Interviewer: What is the target, and what is the starting design?

Designer: The target is a cytochrome b5 heme-binding domain-containing protein from Pteriomorphia, and the binder is a 64-residue minibinder.

Target sequence: MAATSQILTAVLLFLIFTNIKGKYKQIEIEIAGKNENEPAKIFSESELKQFDGSDPDKPVYMAVRGVVFDVTEGKDFYGKGAGYNQLAGKDASYAIAVWSLEDKDMHHDISSLSDNELKGLDDVFLGTYKKKYPIVGYLQYLMDKHADKVSDRLSGEL

Starting design: SSEEEKSELIKEGAKPMIKMATEIMNTLKEMAKEGNEEAAKLISELPPIFFKGIPDFLEELAKQ

Here is the predicted structure of the unmutated complex.
């Protein structure tokens, strides 16, 4: 028990020692349908919550930066009773950026994050979720943000 | 059984690593409240390292 804890601590310190960088522009999230006749699935937060691992007959989903990933193959991390299950069925953008498993931090508002935190969130988004798990849809707030940008551009062009 | 052993390694290994990372972050937050600027810097840098590093380590260990 104590020796196992010391080994895990040493691993965490090693991870800290081997990882350094800063200064980054946040990536743009592109919304993609599967094809012309099969548009992207849009989730409400309440719909997403149904995929939190509590129902063994459903896949496990989670969202990062408004993109919904199927993390069922990672259920040993994200499934019911697993260490990261608090992220399941929710948008975990803020929680990932600040290292929190508190329910109050499970949200998409990243406007207060520093450049380092935004870069770190995008490193996880690209290096873990986009690399390892299929995208199954997008949260409504991301679709609303895109609609607002298109509307602003059209208004400004006139 | 081999898949069950790997699953158990990952599930049971992740919990203490997550707890430890959380304790590190809480300690750094206390130090930053007391004016430690290096702690404040680490608070912004460590979360993604832990979020990516813990699963990567356990998955690699499970292949052994």

The poses and the binding effects alike are computed, not measured, and may prove wrong.

Interviewer: How does the starting design sit?

Designer: It lays two helices on the target. On helix 1, Ser7 hydrogen-bonds to the target's Asp76, Ile10 and Lys11 lie near that same residue, and Ala14 touches the target's Phe77. Further along, Ile18, Ala21, Thr22 and Met25 reach the target's Trp99. On helix 2, Phe51 fills a mostly nonpolar patch formed by the target's Tyr84, Leu87, Ile96, Trp99 and Val124. Its neighbours Pro47 and Phe50 also meet Trp99, Pro55 touches Phe77 and Tyr84, and Glu59 pairs with the target's Lys132. This design is the first baseline.

Interviewer: The first trial is F50Q + E59L, both on helix 2. What happens?

Designer: The pair is expected to be a much weaker binder, so the baseline stays. Phe50 rests on the target's Trp99, while Glu59 touches Phe77 and forms a salt bridge with Lys132. With the substitutions, the model settles on no trustworthy pose, so the new contacts are unknown. A likely factor is that Gln, polar and without a ring, suits Trp99 poorly, but the pair can't be separated.

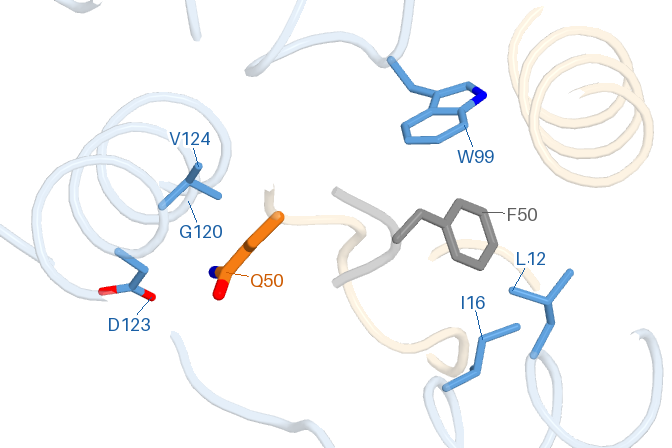
F50Q laid onto the earlier design's pose, with the old side chain gray, the new one orange and the target's residues, including Trp99 and Val124, blue. The close-ups each come from a single predicted structure, whose polar contacts are dashed; some don't hold up in repeat predictions, and the text doesn't count them.

Interviewer: The next trial is I49L + F51N, side by side on helix 2.

Designer: The predicted effect is strongly negative, and the baseline is unchanged. Ile49 has no lasting contact with the target, whereas Phe51 sits among Tyr84, Leu87, Ile96, Trp99 and Val124. The variant has no reliable pose. Polar Asn probably fits that greasy patch badly.

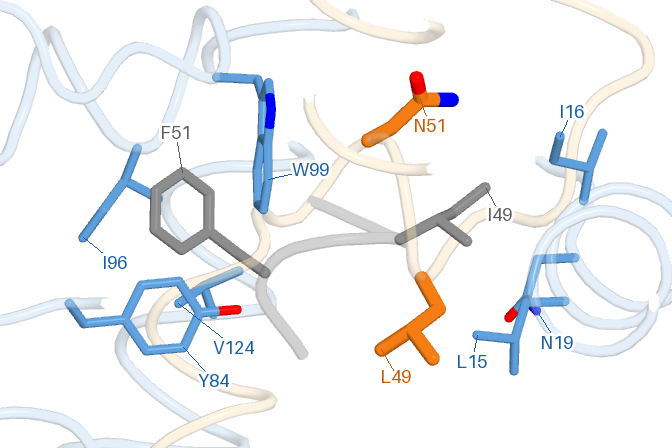
F51N and I49L laid onto the earlier design's pose, near the target's Tyr84, Ile96, Trp99 and Val124.

Interviewer: N26D + E59D puts one substitution on each helix. How does it fare?

Designer: Much worse, by prediction, and neither substitution is kept. Asn26 makes no steady contact, and Glu59 has its Phe77 contact and its salt bridge with the target's Lys132. The pose is again unreliable. E59D even keeps the negative charge, so the contacts don't explain so large a drop.

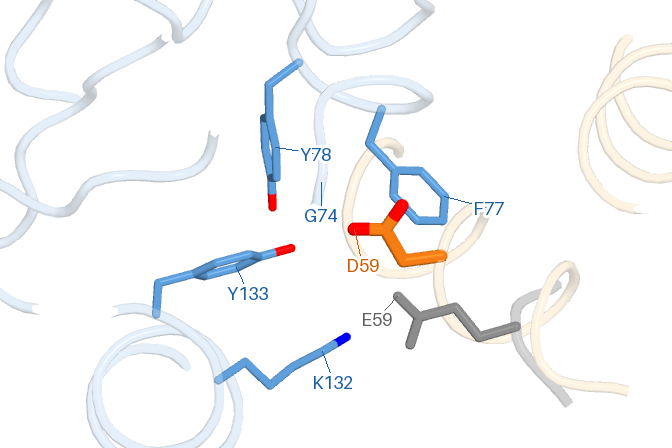
E59D laid onto the earlier design's pose, near the target's Phe77 and Lys132.

Interviewer: Then A21S on helix 1 with F50Y on helix 2.

Designer: No real change is predicted, and the baseline stays as it is. Ala21 and Phe50 both touch the target's Trp99, and so do Ser21 and Tyr50. The inference is that Tyr serves at position 50 because it keeps an aromatic ring, and that Ser is small enough to stand in for Ala.

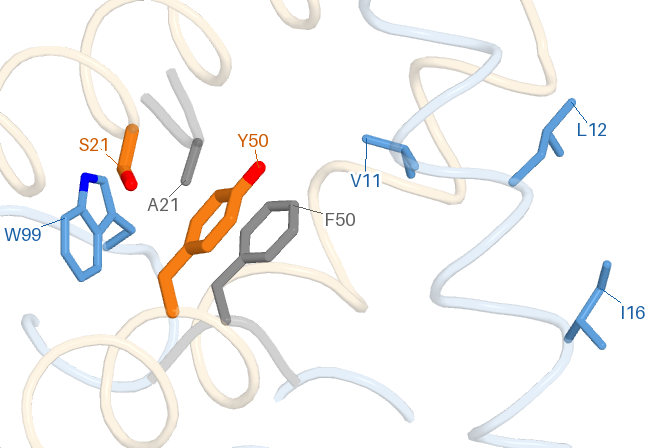
F50Y and A21S near the target's Leu12, Ile16 and Trp99.

Interviewer: What about G53K + L58Q, both on helix 2?

Designer: This variant is expected to be a far weaker binder, so it is dropped. Gly53 has no steady contact and Leu58 only grazes the target's Phe77. No dependable pose emerges for the replacements. Trading a nonpolar side chain for a polar one beside Phe77 may contribute, though G53K could matter as much.

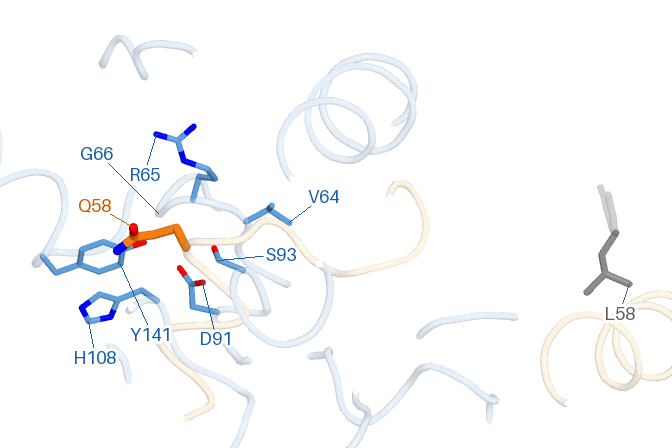
L58Q laid onto the earlier design's pose, with target residues including Val64, Asp91 and His108.

Interviewer: I10L on helix 1 joins F51Y on helix 2 in the following trial.

Designer: A large loss is predicted, and the baseline holds. Ile10 touches the target's Asp76 and Phe77, and Phe51 occupies its patch around Ile96 and Trp99. Neither new side chain gets a pose worth reading. Tyr keeps the ring but adds a polar hydroxyl, which may be unwelcome in that patch.

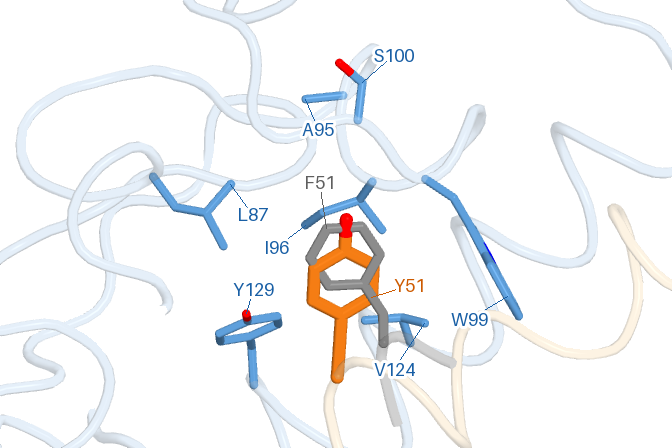
F51Y near the target's Leu87, Ile96, Trp99 and Val124.

Interviewer: Position 51 comes up again in E45R + F51I, both on helix 2.

Designer: The predicted effect is negative, and large, so nothing is carried forward. Glu45 makes only slight contact with the target's Asn116, while Phe51 reaches Tyr84, Leu87, Ile96, Trp99 and Val124. The variant's pose can't be trusted. Ile is nonpolar but lacks the aromatic ring, a plausible cost here, although E45R also reverses a charge.

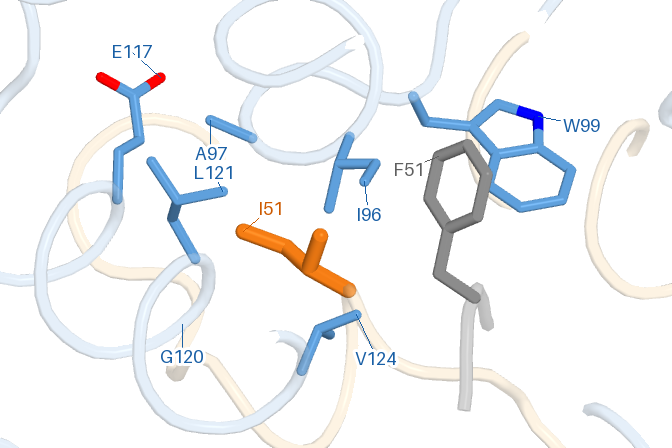
F51I laid onto the earlier design's pose, near the target's Ile96, Trp99 and Val124.

Interviewer: K11R + A14S moves to helix 1.

Designer: This one is expected to be a stronger binder, and both substitutions enter the new baseline. Arg11 still lies against the target's Asp76, as Lys11 does, and Ser14 still touches Phe77, as Ala14 does. Nearby, the binder's Lys15 gains contact with the target's Ala82. Arg keeps a positive charge beside acidic Asp76, which fits the result, but the two substitutions share the credit.

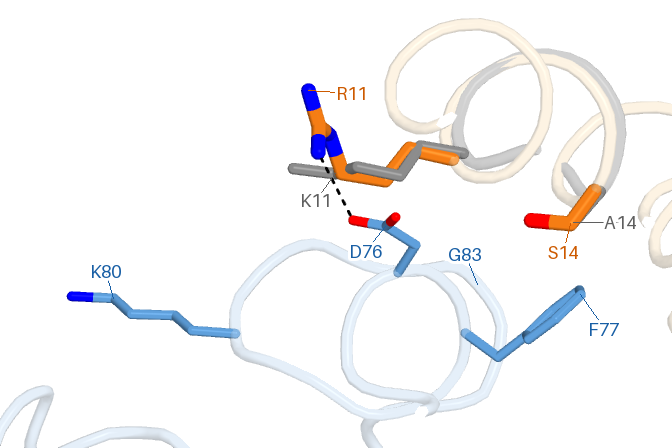
K11R and A14S near the target's Asp76, Phe77 and Gly83.

Interviewer: From that baseline, the trial is I10W on helix 1 with L58T on helix 2.

Designer: Binding is predicted to be much weaker, so Ile10 and Leu58 remain. Ile10 touches the target's Asp76 and Phe77, and Leu58 also meets Phe77. With Trp10 and Thr58 the model offers no solid pose. Thr is smaller and more polar than Leu, perhaps a poorer partner for Phe77, but bulky Trp10 may be to blame instead.

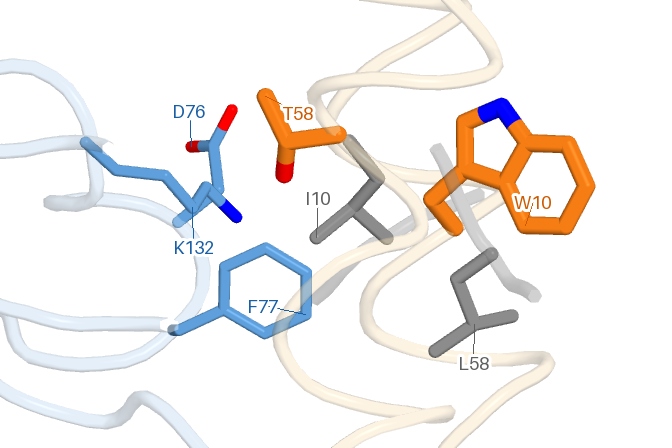
L58T and I10W laid onto the earlier design's pose, near the target's Asp76, Phe77 and Lys132.

Interviewer: Next, I18Q on helix 1 and P55W on helix 2.

Designer: The pair is expected to bind far less well, and the baseline is kept. Ile18 lies against the target's Gly83, Tyr84 and Trp99, and Pro55 touches Phe77 and Tyr84. Neither replacement has a reliable placement. One inference is that polar Gln is a weak substitute for Ile against those rings, while the bulk of Trp55 is another possible problem.

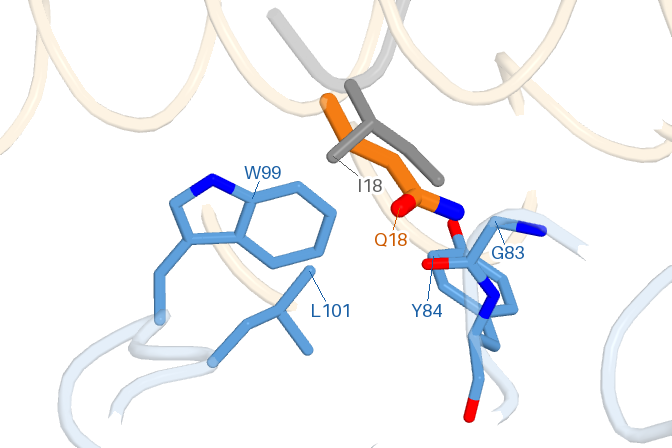
I18Q near the target's Gly83, Tyr84, Trp99 and Leu101.

Interviewer: F51Y returns, this time with E59D, both on helix 2.

Designer: A weaker binder is expected, plainly so, and the baseline stands. This time the pose is readable. Tyr51 still touches the target's Leu87, Ile96, Trp99 and Val124, but its contact with Tyr84 is gone. It gains hydrogen bonds to the target's backbone at Ala95 and Ser100, and its own backbone bonds to Thr128. Asp59 keeps both the Phe77 contact and the salt bridge with Lys132.

On helix 1, Ile18 and Ala21 lose the target's Trp99 and Lys15 loses Ala82, while Lys29 gains hydrogen bonds to the backbone of Val98 and Trp99. The new polar bonds perhaps don't repay the lost packing.

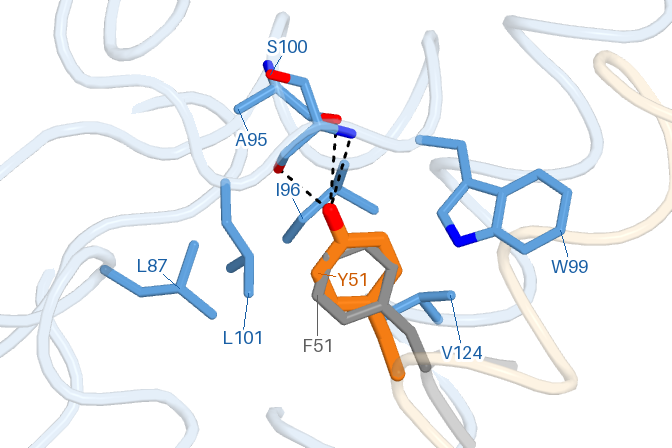
F51Y near the target's Ala95, Ile96, Trp99 and Ser100.

Interviewer: What does I10K on helix 1 with L58F on helix 2 do?

Designer: The predicted effect is positive, and both substitutions join the baseline. Lys10 keeps Ile10's contacts with the target's Asp76 and Phe77 and adds a salt bridge with Asp76. Phe58 touches Phe77, just as Leu58 does. Elsewhere, Arg11 reaches the target's Gly81 and Ala82, and Lys29 hydrogen-bonds to the backbone of Val98. Some contacts go: Ile18 with Trp99, Pro47 with Ala97, and Ser44's hydrogen bond to Asn116. The new charge pairing is a reasonable explanation, though L58F may also help.

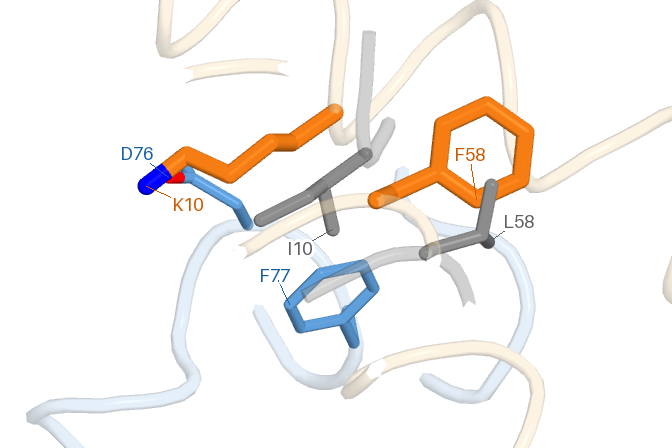
I10K and L58F near the target's Asp76 and Phe77.

Interviewer: S14N on helix 1 now goes with E59D on helix 2.

Designer: Much weaker binding is predicted, so Ser14 and Glu59 stay. Both touch the target's Phe77 in the baseline. The variant's pose is too uncertain to show what Asn14 and Asp59 would do. Asn is larger than Ser, and space beside Phe77 may be short, but this pair doesn't prove it.

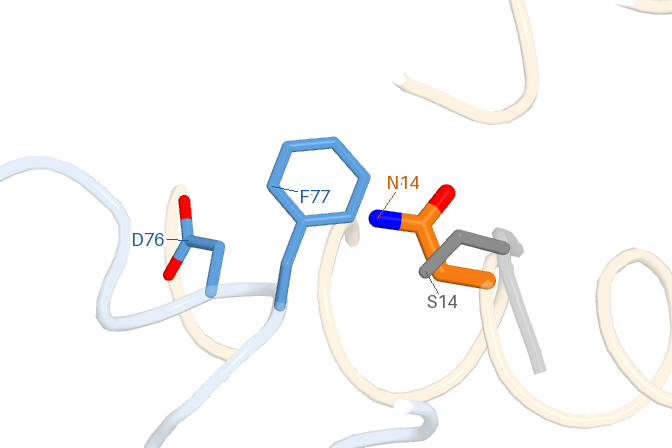
S14N near the target's Asp76 and Phe77.

Interviewer: And T22D on helix 1 with F51I on helix 2?

Designer: It is expected to be a far weaker binder, and it is set aside. Thr22 hydrogen-bonds to the target's Trp99, and Phe51 fills the patch around Tyr84, Leu87, Ile96, Trp99 and Val124. No credible pose shows what replaces those contacts. As before, the lost ring at 51 is a plausible cost, but the new charge at 22 can't be ruled out.

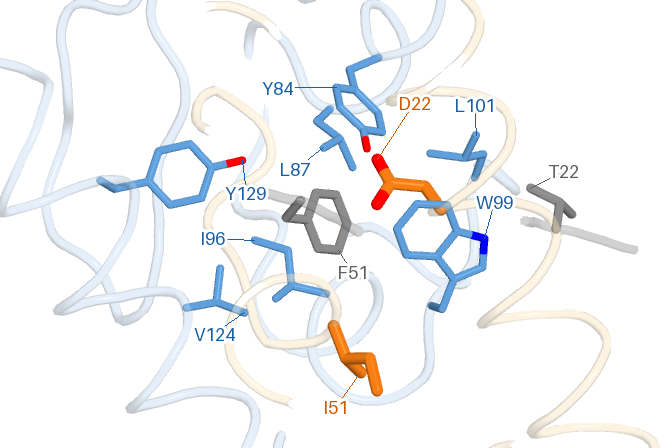
F51I and T22D laid onto the earlier design's pose, near the target's Tyr84, Ile96, Trp99 and Val124.

Interviewer: The next trial is R11H on helix 1 plus F50L on helix 2.

Designer: The predicted effect is strongly negative, and the baseline doesn't move. Yet the pose survives. His11 keeps the target's Asp76 and Ala82 but loses Gly81. Leu50 still touches Trp99, and its backbone still hydrogen-bonds to Tyr84, as Phe50's does. Ser44 loses the target's Asn116 and Pro48 loses Asp123. These modest changes don't account for the size of the drop.

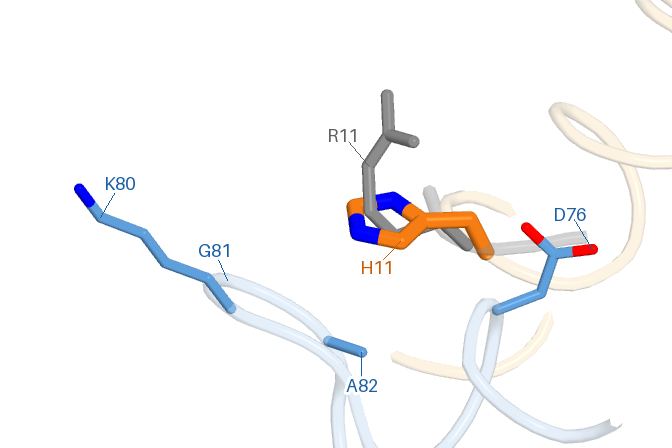
R11H near the target's Asp76, Gly81 and Ala82.

Interviewer: R11H appears again, now with E59I on helix 2.

Designer: Another large loss is predicted, and neither substitution is kept. Arg11 touches the target's Asp76, Gly81 and Ala82, and Glu59 touches Phe77. Here the model gives no firm pose. His usually carries less positive charge than Arg, so it may suit acidic Asp76 less well, but E59I also removes a charge.

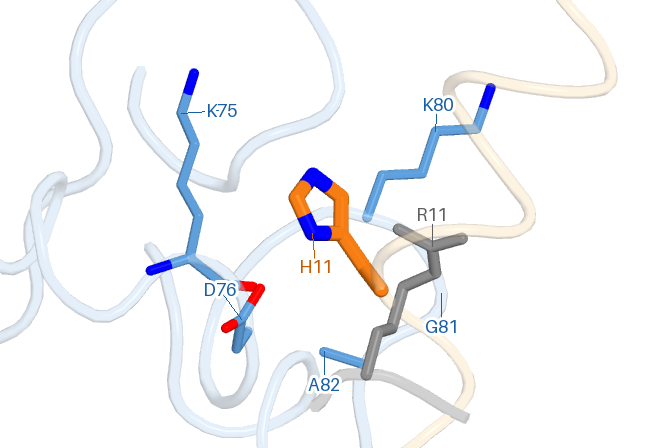
R11H near the target's Lys75, Asp76, Gly81 and Ala82.

Interviewer: K29M on helix 1 and P47D on helix 2 come next.

Designer: This pair is expected to bind much more weakly, so the baseline remains. Lys29 hydrogen-bonds to the target's backbone at Val98 and Trp99, and Pro47 rests against Trp99. The variant's contacts can't be read with any confidence. Met can't replace the hydrogen bonds of the Lys side chain, a likely loss, while P47D brings a charge to Trp99 and may hurt too.

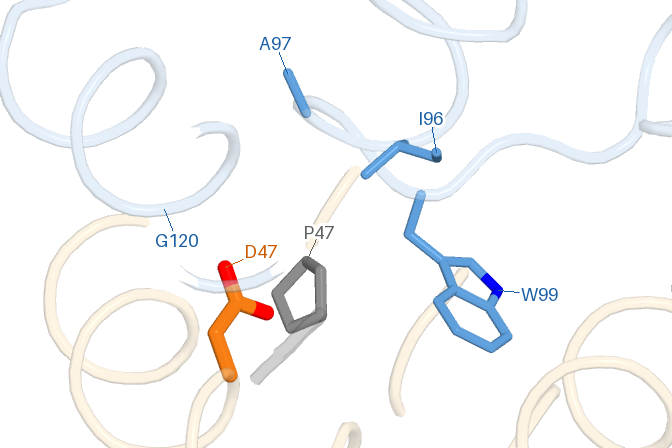
P47D laid onto the earlier design's pose, near the target's Ile96, Ala97, Trp99 and Gly120.

Interviewer: Then S7N + S14Y, both on helix 1.

Designer: Binding is predicted to fall sharply, and both Ser residues stay. Ser7 hydrogen-bonds to the target's Asp76, and Ser14 touches Phe77. The model can't place the variant reliably. Tyr is far larger than Ser, so crowding near Phe77 is a fair guess, with S7N as a possible second cause.

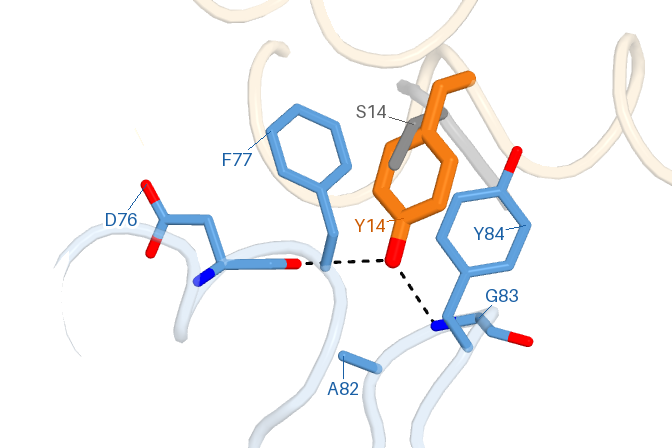
S14Y near the target's Asp76, Phe77, Gly83 and Tyr84.

Interviewer: What about K41Q + I43A, at the start of helix 2?

Designer: A stronger binder is expected, and both substitutions are carried forward. The edited positions say little: Gln41 gains a faint touch on the target's Asn116 where Lys41 has nothing steady, and Ala43 gives up Ile43's slight contacts with Ala97 and Glu117. Nearby, Ser44 regains a hydrogen bond to Asn116, and Pro47 adds Ala97 and Val98. Pro48 loses Asp123 and Val124. Why this mix comes out ahead isn't clear from the contacts.

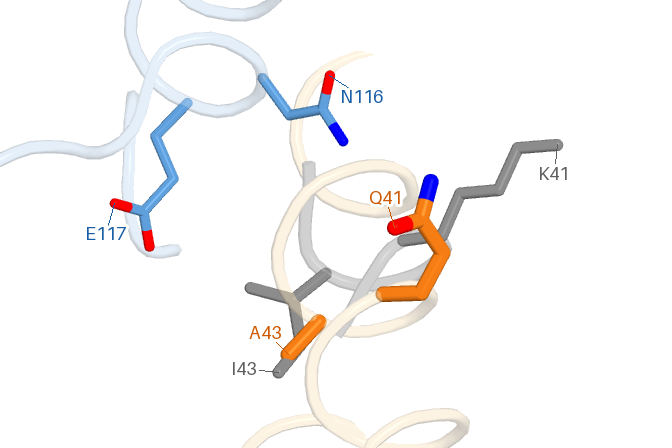
I43A and K41Q near the target's Asn116 and Glu117.

Interviewer: Which design is the overall best?

Designer: It is this latest baseline, which combines I10K, K11R, A14S, K41Q, I43A and L58F. It is predicted to be a far stronger binder than the starting design.

Final design: SSEEEKSELKREGSKPMIKMATEIMNTLKEMAKEGNEEAAQLASELPPIFFKGIPDFFEELAKQ

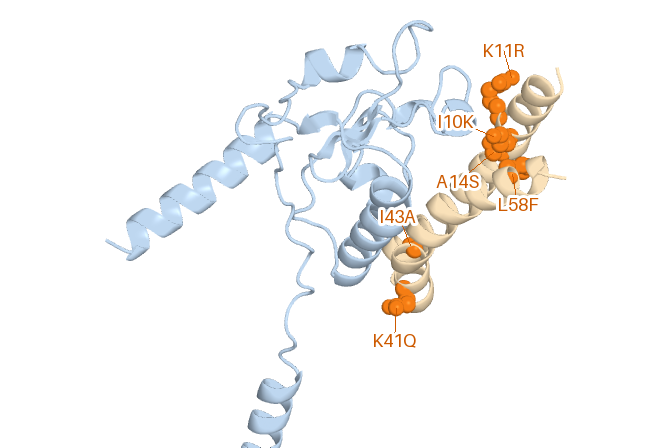
The whole final complex, with the target pale blue, the binder pale orange and the side chains that differ from the start shown as orange spheres.

Interviewer: So what does this target want from a binder?

Designer: The predictions favor three things. The first is a nonpolar, aromatic core on helix 2, facing the target's Trp99 and its neighbours. Phe51 is the clearest case: Asn, Ile and Tyr all do worse there, though always alongside another substitution. At position 50, Tyr matches Phe, while the pairs containing Gln or Leu fall far behind. Ile18, Pro47 and Pro55 support this surface, and the pairs that replace them with Gln, Asp and Trp are best avoided.

The second is positive charge near the target's acidic Asp76. Lys10 and Arg11 both arrive in favorable pairs, and His at 11 appears in two poor ones. Ser7 adds a hydrogen bond to Asp76.

The third is a good fit around the target's Phe77. Position 14 seems to want a small residue: Ser does well, while Asn and Tyr appear only in losing pairs. Position 58 appears to favor Phe, with Gln and Thr in losing pairs.

Interviewer: And the polar positions at the edges?

Designer: Keeping Thr22 for Trp99, Lys29 for the backbone of Val98 and Trp99, and Ser44 for Asn116 is consistent with the predictions, though Ser44 is never substituted. Glu59 also looks worth keeping, since every pair that changes it is predicted to be weaker, even with Asp. Its partners vary, so its own share remains uncertain.